A phenylalanine on a helix of the Macropopoxvirus Holliday junction resolvase sits at the centre of this binding site, surrounded by side chains of a 63-residue, three-helix minibinder.

Target sequence: MAVNARSGREIVCAFDLGVRNSACACFIVDSERGVGLVSLEKLDWSRDWEQRVAEAVRRHSPDVVVLEKQMMGSSSAKFVYFIKGLLYGSDTRVVCRNPVMRGGRYRDRKRASVSLFLNRVAFLCREDAPVELLDALIKLDDVADSFNLGLNYIVKKMKN

Starting binder: QKIKIDKKKALDNLKEQVEKKMDELSPEKQKKAKELLERMEKKLEKGEPLNSQDYLEIEKIIN

The two are predicted to dock like this:
């Protein structure tokens, strides 16, 4: 049996994919305690990207990797295929999901994503520790997208 | 410059989202959402951590 017992505890890592501005939100999901935020990270995959992607995907030993769906021909599509290949045959599931914010103008979607993230993260933060993490972030757009992608996956899975 | 997590504002926003959906919810879901919001409000008033499970339950109810 792989490392993951069926105890109702899962690690979920969601990625907003970009060449220079990728981001990862990592969650711990517990059937009794709900959801906690493990980390929020900005990532740069413009150089040594095979090594950097592999490191990012494996860092928290996730049970589930959630990726934003990419259109054919997207500069980020290679990351989806690479991650699927990297994790093929492992106990880690890879799921692809549509972006949380769809339609409308680009900057409106980004503002909505950040607003949603800030309002939701408040319920996952126990004290001031996440505030220090957020203070270190220069730009929230990519982090918010990854966070909302991951949390929406978690919420939807719990409905089933 | 500094990002401040405002738990009161977040709860107020959640209450607003529930209110927008209230007429679409079954009576059972309406009652459950109100109970969860009241529980969270009491914890906020006491300075206690908000319960992420209660938050997720509300998200399941309205989405």
């Amino acid at each position: 049996m792989a490392v993951n017992a069926r105890s109702g505890r899962e690690i979920v890592c969601a990625f907003d994919l970009g060449v220079r501005n990728s981001a990862c939100a990592c969650f711990i999901v517990d059937s009794e305690r709900g959801v906690g935020l493990v980390s929020l990270e900005k990532l740069d995959w413009s150089r040594d990207w095979e090594q950097r992607v592999a490191e990012a995907v494996r860092r928290h030993s996730p049970d589930v990797v959630v990726l934003e769906k990419q259109m054919m021909g997207s500069s980020s599509a290679k990351f989806v295929y690479f991650i699927k290949g990297l994790l093929y045959g492992s106990d880690t599931r890879v799921v692809c999901r549509n972006p949380v914010m769809r339609g409308g103008r680009y900057r409106d979607r980004k503002r909505a994503s950040v607003s949603l993230f800030l309002n939701r993260v408040a319920f996952l933060c126990r004290e001031d520790a996440p505030v220090e993490l957020l203070d270190a972030l220069i730009k929230l757009d990519d982090v918010a997208d990854s966070f909302n992608l991951g949390l929406n996956y978690i919420v939807k899975k719990m409905k089933n | 410059q500094k990002i401040k997590i405002d738990k009161k504002k977040a709860l107020d926003n959640l209450k607003e989202q529930v209110e927008k959906k209230m007429d679409e919810l079954s009576p059972e879901k309406q009652k459950k959402a109100k109970e969860l919001l009241e529980r969270m409000e009491k914890k906020l008033e006491k300075g206690e951590p908000l319960n992420s499970q209660d938050y997720l339950e509300i998200e399941k109810i309205i989405n």

Every structure and binding outcome here is computed rather than measured. Each design makes swaps in the working design, the best binder so far. Swapped residues are the binder's, and the residues they touch, such as that central Phe123, are the target's.

## Design 1

Q: Binder Lys7 grazes Ala122, while Tyr55 hydrogen-bonds to Arg120 and lies against Phe123 and Leu124. What does K7E/Y55M do?

A: It is predicted to diminish binding. Met55 keeps only Phe123, and Glu7 stays peripheral. Losing the broad tyrosine ring is the likelier cause, though neither swap is tested alone.

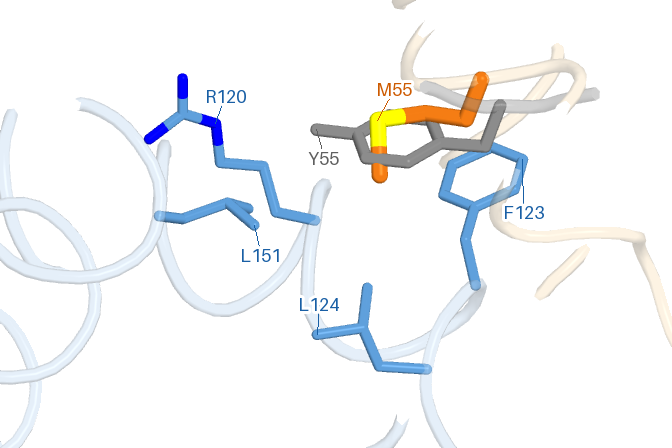
Y55M near Arg120, Phe123 and Leu124, with the old side chain gray, the new one orange and target residues blue. Only one of the repeated predictions is pictured each time, with dashes for its possible hydrogen bonds; the discussion ignores those that don't recur across predictions.

## Design 2

Q: Binder Lys60 rests against Met158 and Lys159, and the Asn63 backbone hydrogen-bonds to Lys159. How does K60R/N63V fare?

A: Predicted affinity decreases. Arg60 keeps the same neighbours, but Val63 makes no lasting contact, which may loosen the binder's tail.

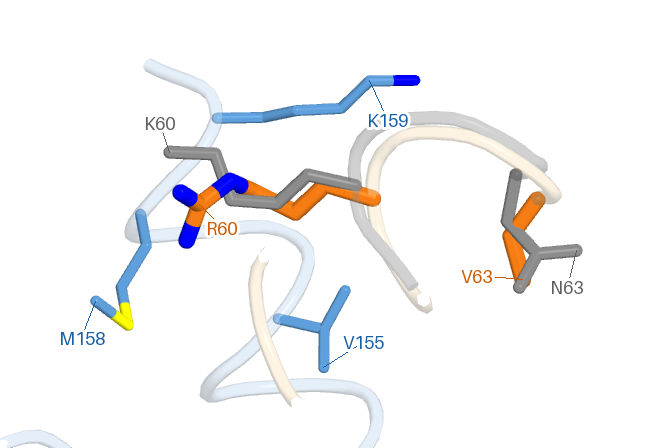
K60R/N63V beside target Val155, Met158 and Lys159.

## Design 3

Q: In the binder's first helix, Ile3 touches Leu134 and Leu140, and Leu14 meets Phe123. What follows from I3Q/L14H?

A: The pair is predicted to diminish binding. Gln3 loses Leu134, while His14 still meets Phe123. Polar side chains probably suit these greasy neighbours less well.

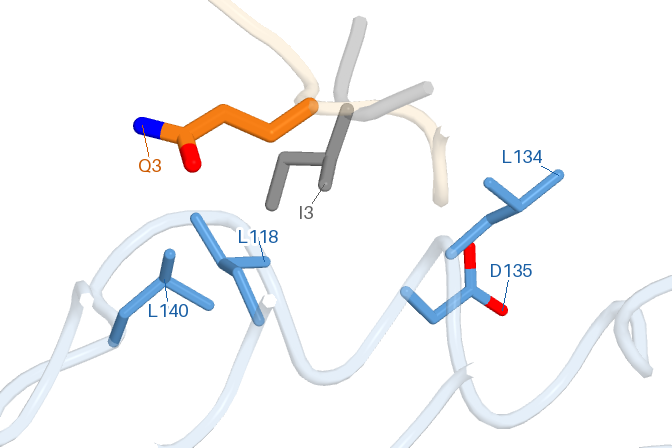
I3Q near target Leu134 and Leu140.

## Design 4

Q: Binder Lys2 touches Asp135, and Ile5 nestles among Val121, Ala122 and Leu134. What about K2Y/I5N?

A: Modelled affinity decreases. Tyr2 finds no steady partner, and Asn5 only brushes Ala122 and Cys125, apparently leaving a hydrophobic patch poorly covered.

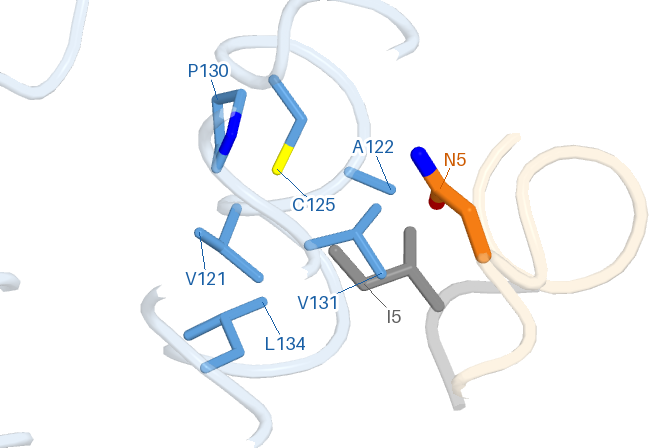
I5N with target Val121, Ala122, Cys125 and Leu134.

## Design 5

Q: On the binder's third helix, Leu56 contacts Gly34, Val35 and Met158, and Glu59 contacts Val155. What does L56M/E59L change?

A: It is predicted to boost binding, and both swaps enter the working design. Met56 gives up Gly34 but adds Leu151 and Val155, while Leu59 offers Val155 a nonpolar partner. Better hydrophobic packing plausibly outweighs the loss of binder Tyr55's hydrogen bond to Arg120.

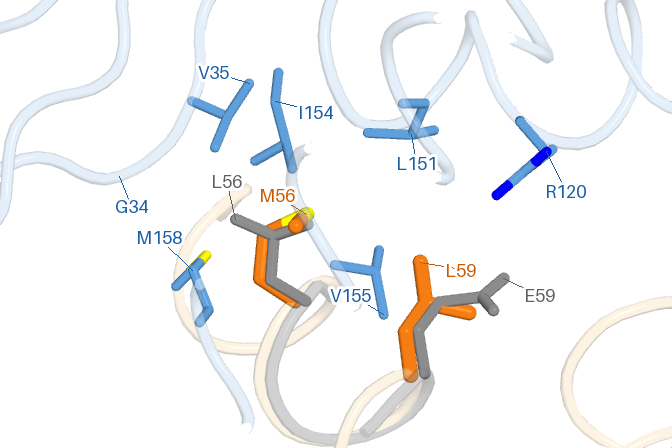
L56M/E59L among target Val35, Leu151, Val155 and Met158.

## Design 6

Q: Binder Ile3 now touches Leu140, and Tyr55 spans Arg120, Phe123 and Leu124. How does I3Y/Y55S compare?

A: Predicted affinity decreases sharply. Tyr3 adds Leu118, but Ser55 reaches only Phe123. The same contacts vanish with Met55, again suggesting that the ring matters, although Tyr3 may share the blame.

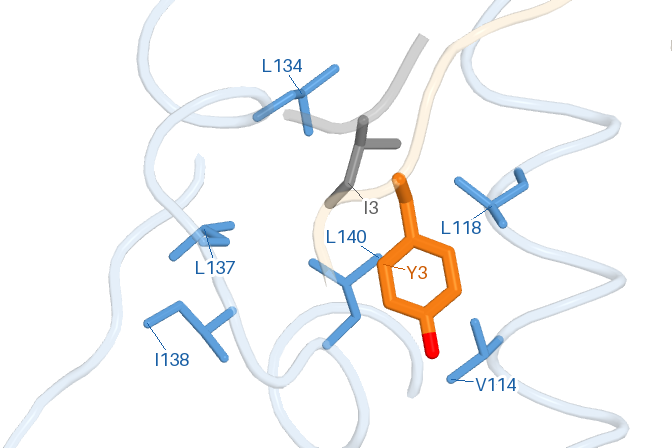
I3Y near target Leu118, Leu134 and Leu140.

## Design 7

Q: Binder Lys60 lies alongside Met158 and Lys159. What does K60V do alone?

A: The swap is predicted to boost binding and is carried forward. Val60 has the same neighbours, so its contacts do not explain the gain. Removing a positive charge beside Lys159 may help, as may a new contact between binder Gln53 and target Glu32.

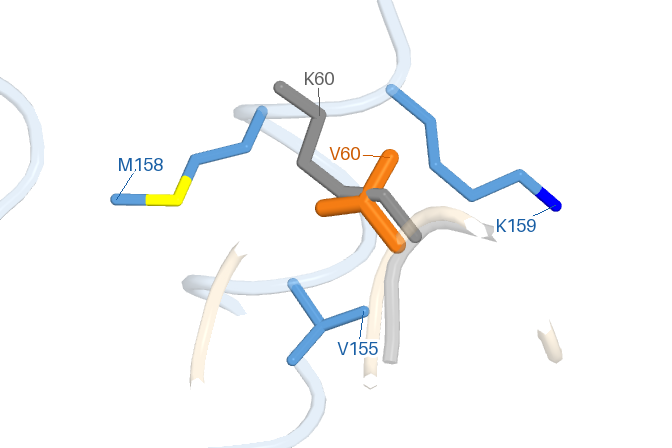
K60V alongside target Val155, Met158 and Lys159.

## Design 8

Q: Binder Ala10 sits against Asn119 and Phe123, and Met56 against Val35, Leu151 and Met158. What comes of A10L/M56L?

A: A large decrease in affinity is predicted. Leu10 loses Asn119, Leu56 trades Leu151 for Ile154, and binder Ile3, Ile5 and Asn13 all shed contacts. The bulkier Leu10 may push the first helix away, though the reversal at 56 could also contribute.

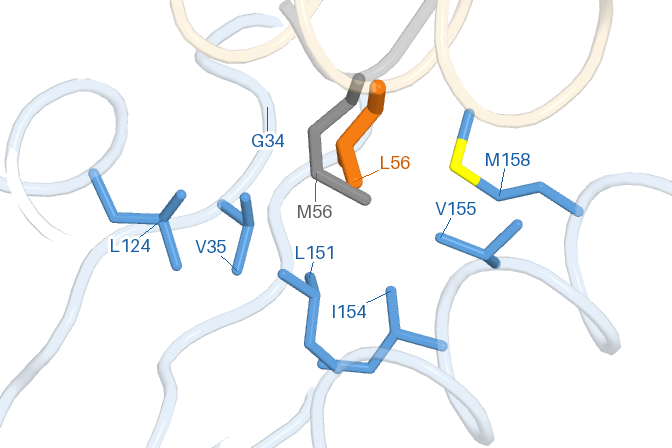
M56L among target Val35, Leu151, Ile154 and Met158.

## Design 9

Q: Binder Leu11 touches Phe123, Ser52 hydrogen-bonds to the Val35 backbone, and Asn63 bonds through its own backbone to Lys159. How does L11K/S52W/N63E fare?

A: Predicted affinity decreases. Both bonds survive, Trp52 adds Phe123, Leu124 and Leu151, and Glu63 adds Val155 and Lys156. However, Lys11 scarcely reaches Phe123, and binder Ile5 and Asn13 lose contacts. A loosened first helix may outweigh the gains.

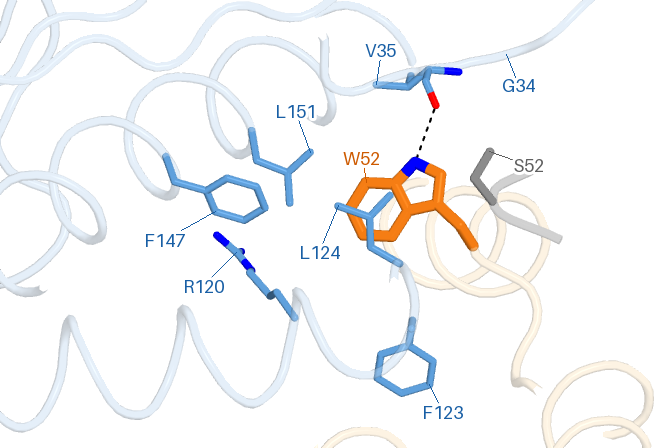
S52W with target Val35, Phe123, Leu124 and Leu151.

## Design 10

Q: Binder Ala10 fits against Asn119 and Phe123. What does A10S do?

A: Predicted affinity is essentially unchanged, so the working design keeps alanine. Ser10 retains both neighbours and hydrogen-bonds to the Asn119 backbone. That bond may only repay the cost of taking a hydroxyl out of water.

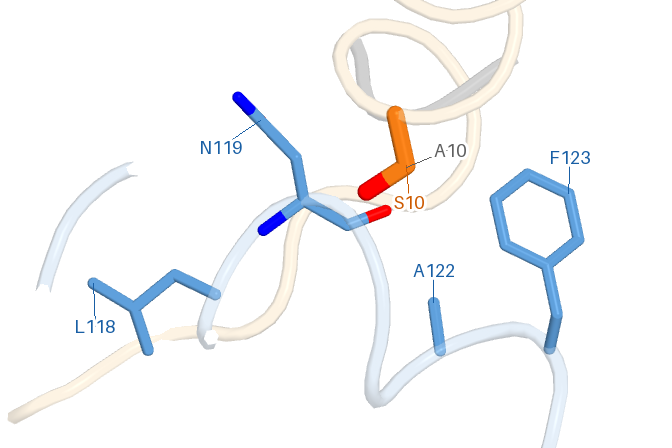
A10S beside target Asn119 and Phe123.

## Design 11

Q: Binder Leu14 meets Phe123, loop residue Gly47 has no steady partner, and Met56 touches Val35, Leu151 and Met158. What about L14V/G47Y/M56I?

A: Together they are predicted to diminish binding. Val14 keeps Phe123, Tyr47 gains nothing, and Ile56 loses Leu151. Branched isoleucine may lack methionine's reach.

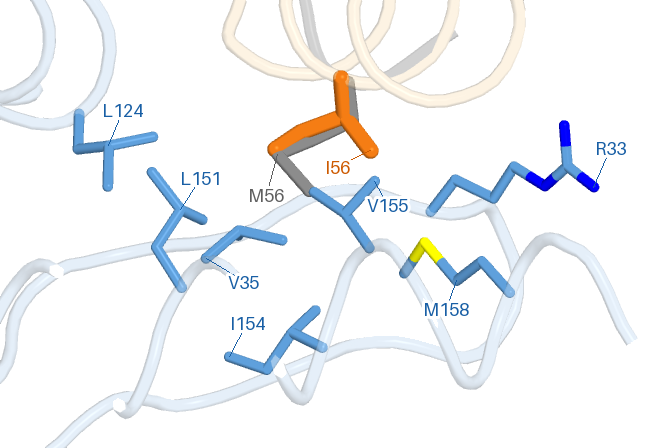
M56I near target Val35, Leu151 and Met158.

## Design 12

Q: Binder Ile3 contacts Leu134 and Leu140, Asp6 has no lasting contact, and Ala10 meets Asn119 and Phe123. What follows from I3E/D6F/A10S?

A: Predicted affinity increases greatly, and all three swaps join the working design. Phe6 settles among Leu118, Val121, Ala122, Pro130, Val131 and Leu134. Glu3 hydrogen-bonds to the backbone of Val131 and Glu132 despite the latter's like charge, and Ser10 keeps Phe123. Binder Lys7 gains a salt bridge to Asp128, while Ile5 leaves Val121 and Ala122.

Since A10S alone changes little, the gain probably comes from burying the Phe6 ring, anchoring Glu3, or both.

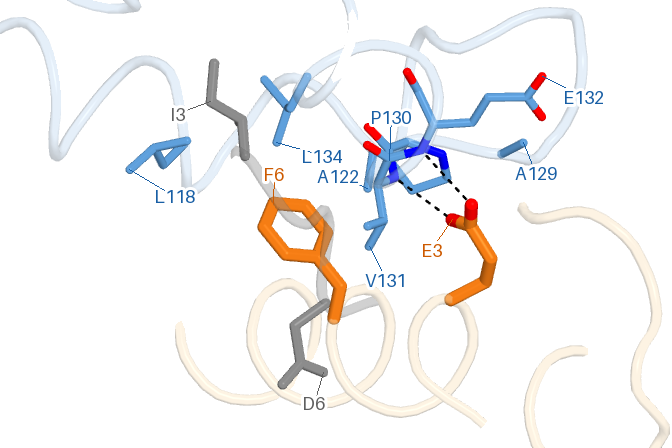
I3E/D6F near target Leu118, Val131, Glu132 and Leu134, with the old binder laid onto the new pose.

## Design 13

Q: Binder Leu11 skims Phe123, Leu14 rests against it, and Leu59 touches Val155. How does L11M/L14R/L59Y compare?

A: It is predicted to diminish binding severely. The binder cannot be placed reliably, so no contacts explain the result. A charged Arg14 beside Phe123 and crowding by Tyr59 are both possible causes.

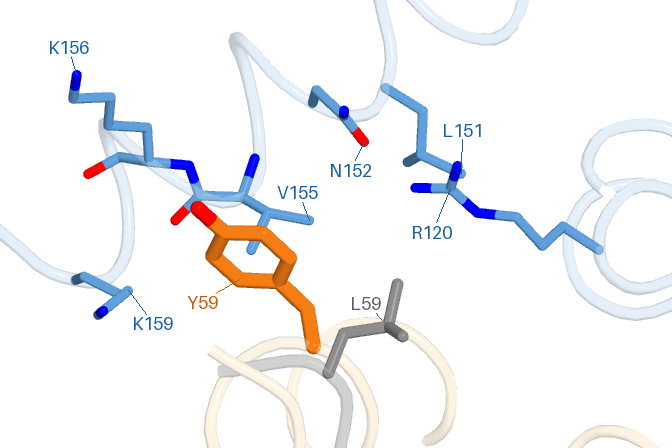
L59Y near target Arg120, Leu151 and Val155, with the variant laid onto the earlier design's pose.

## Design 14

Q: Binder Leu14 and Leu50 both touch Phe123, while Gln53 meets Gly34 and hydrogen-bonds to the Glu32 backbone. What does L14F/L50D/Q53L do?

A: Computed affinity decreases. Phe14 keeps Phe123, but Asp50 leaves it and grazes the similarly charged Asp128. Leu53 lies along Glu32, Arg33 and Gly34 without the hydrogen bond. Either loss could be responsible.

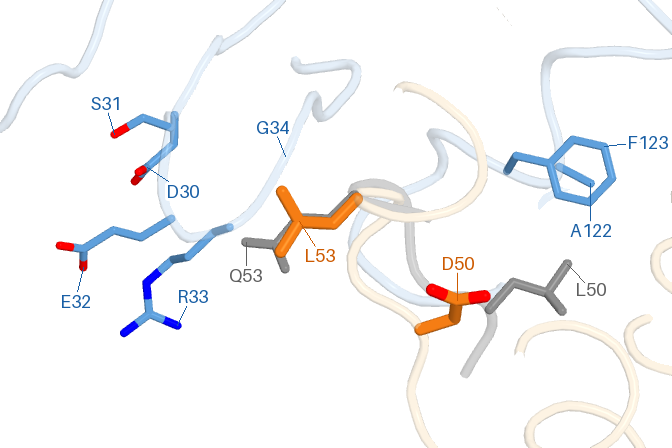
L50D/Q53L with target Glu32, Arg33, Gly34 and Phe123.

## Design 15

Q: Binder Phe6 fills the patch around Val121 and Leu134, Lys7 pairs with Asp128, and Leu50 touches Phe123. What comes of F6M/K7R/L50K?

A: There is a steep decrease in predicted affinity. Met6 holds only Ala122, Arg7 lacks the salt bridge, and Lys50 moves to Cys125 and Arg126. Binder Glu3 also loses its hydrogen bonds, suggesting that these first-helix contacts depend on one another.

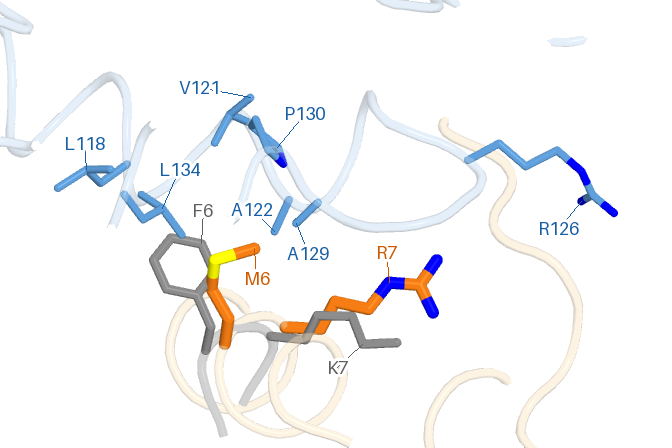
F6M/K7R near target Val121, Ala122, Pro130 and Leu134.

## Design 16

Q: Binder Leu50 meets Phe123, Ser52 bonds to the Val35 backbone, and Leu59 rests on Val155. How does L50N/S52K/L59Q fare?

A: These swaps are predicted to diminish binding. Asn50 hardly reaches Phe123, Lys52 bonds to the Cys125 backbone instead of Val35, and Gln59 stays on Val155. Replacing two leucines with amides probably weakens the hydrophobic packing.

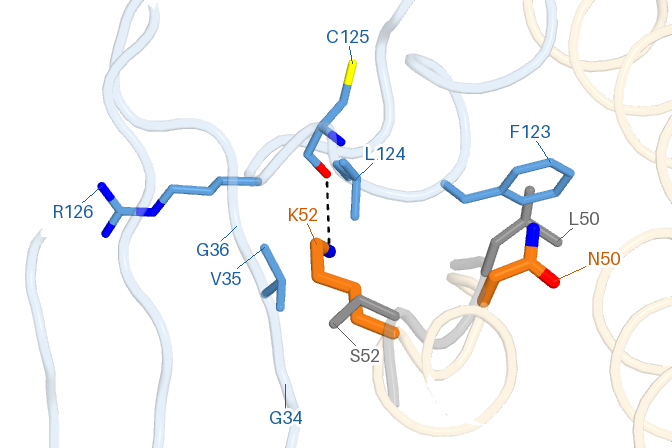
L50N/S52K beside target Val35, Phe123, Leu124 and Cys125.

## Design 17

Q: Binder Glu3 bonds to the backbone of Val131 and Glu132, Asn13 touches Asn119, and Gln53 bonds to the Glu32 backbone. What about E3A/N13A/Q53P?

A: Predicted affinity decreases. Ala13 keeps Asn119, but Ala3 merely touches Asp128, and Pro53 meets Arg33 and Gly34 with no hydrogen bond. Binder Lys7 loses its salt bridge and Phe6 loses Val131. The missing polar anchors are a likely cause, and proline may also disturb the third helix.

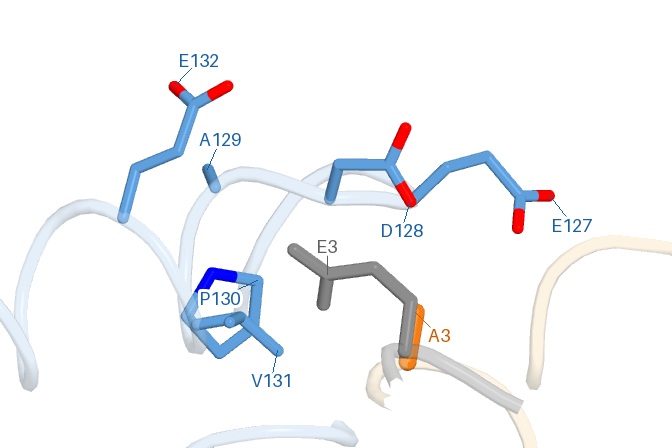
E3A near target Asp128, Val131 and Glu132.

## The resulting binder

Design 12 is the best overall, with predicted affinity far above that of the start. It carries I3E/D6F/A10S/L56M/E59L/K60V.

Final sequence: QKEKIFKKKSLDNLKEQVEKKMDELSPEKQKKAKELLERMEKKLEKGEPLNSQDYMEILVIIN

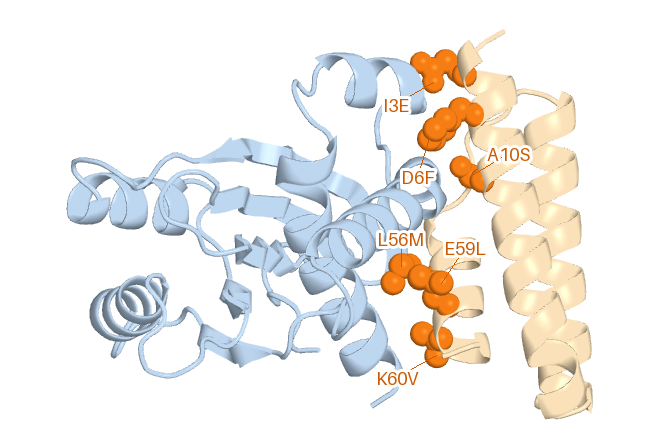
The final complex, with the target pale blue, the binder pale orange and side chains that differ from the start as orange spheres.

## What this target wants

The predictions favor covering three hydrophobic areas, though most of the evidence comes from combined swaps. Around target Phe123, they favor leucines at binder positions 14 and 50, tyrosine at 55, and a small alanine or serine at 10. The patch lined by Leu118, Val121 and Leu134 suits a phenylalanine at binder position 6. Along the target helix from Leu151 to Lys159, the preferred binder residues are a long, flexible Met56 and nonpolar Leu59 and Val60.

At the edges, the predictions favor binder Glu3, Ser52 and Gln53 hydrogen-bonding to the target backbone, with Lys7 paired to Asp128. They argue against removing the rings at 6 and 55, adding bulk at 10, or putting polar or charged side chains at 14 and 50. Extra contacts alone do not ensure higher predicted affinity, particularly when established ones loosen elsewhere.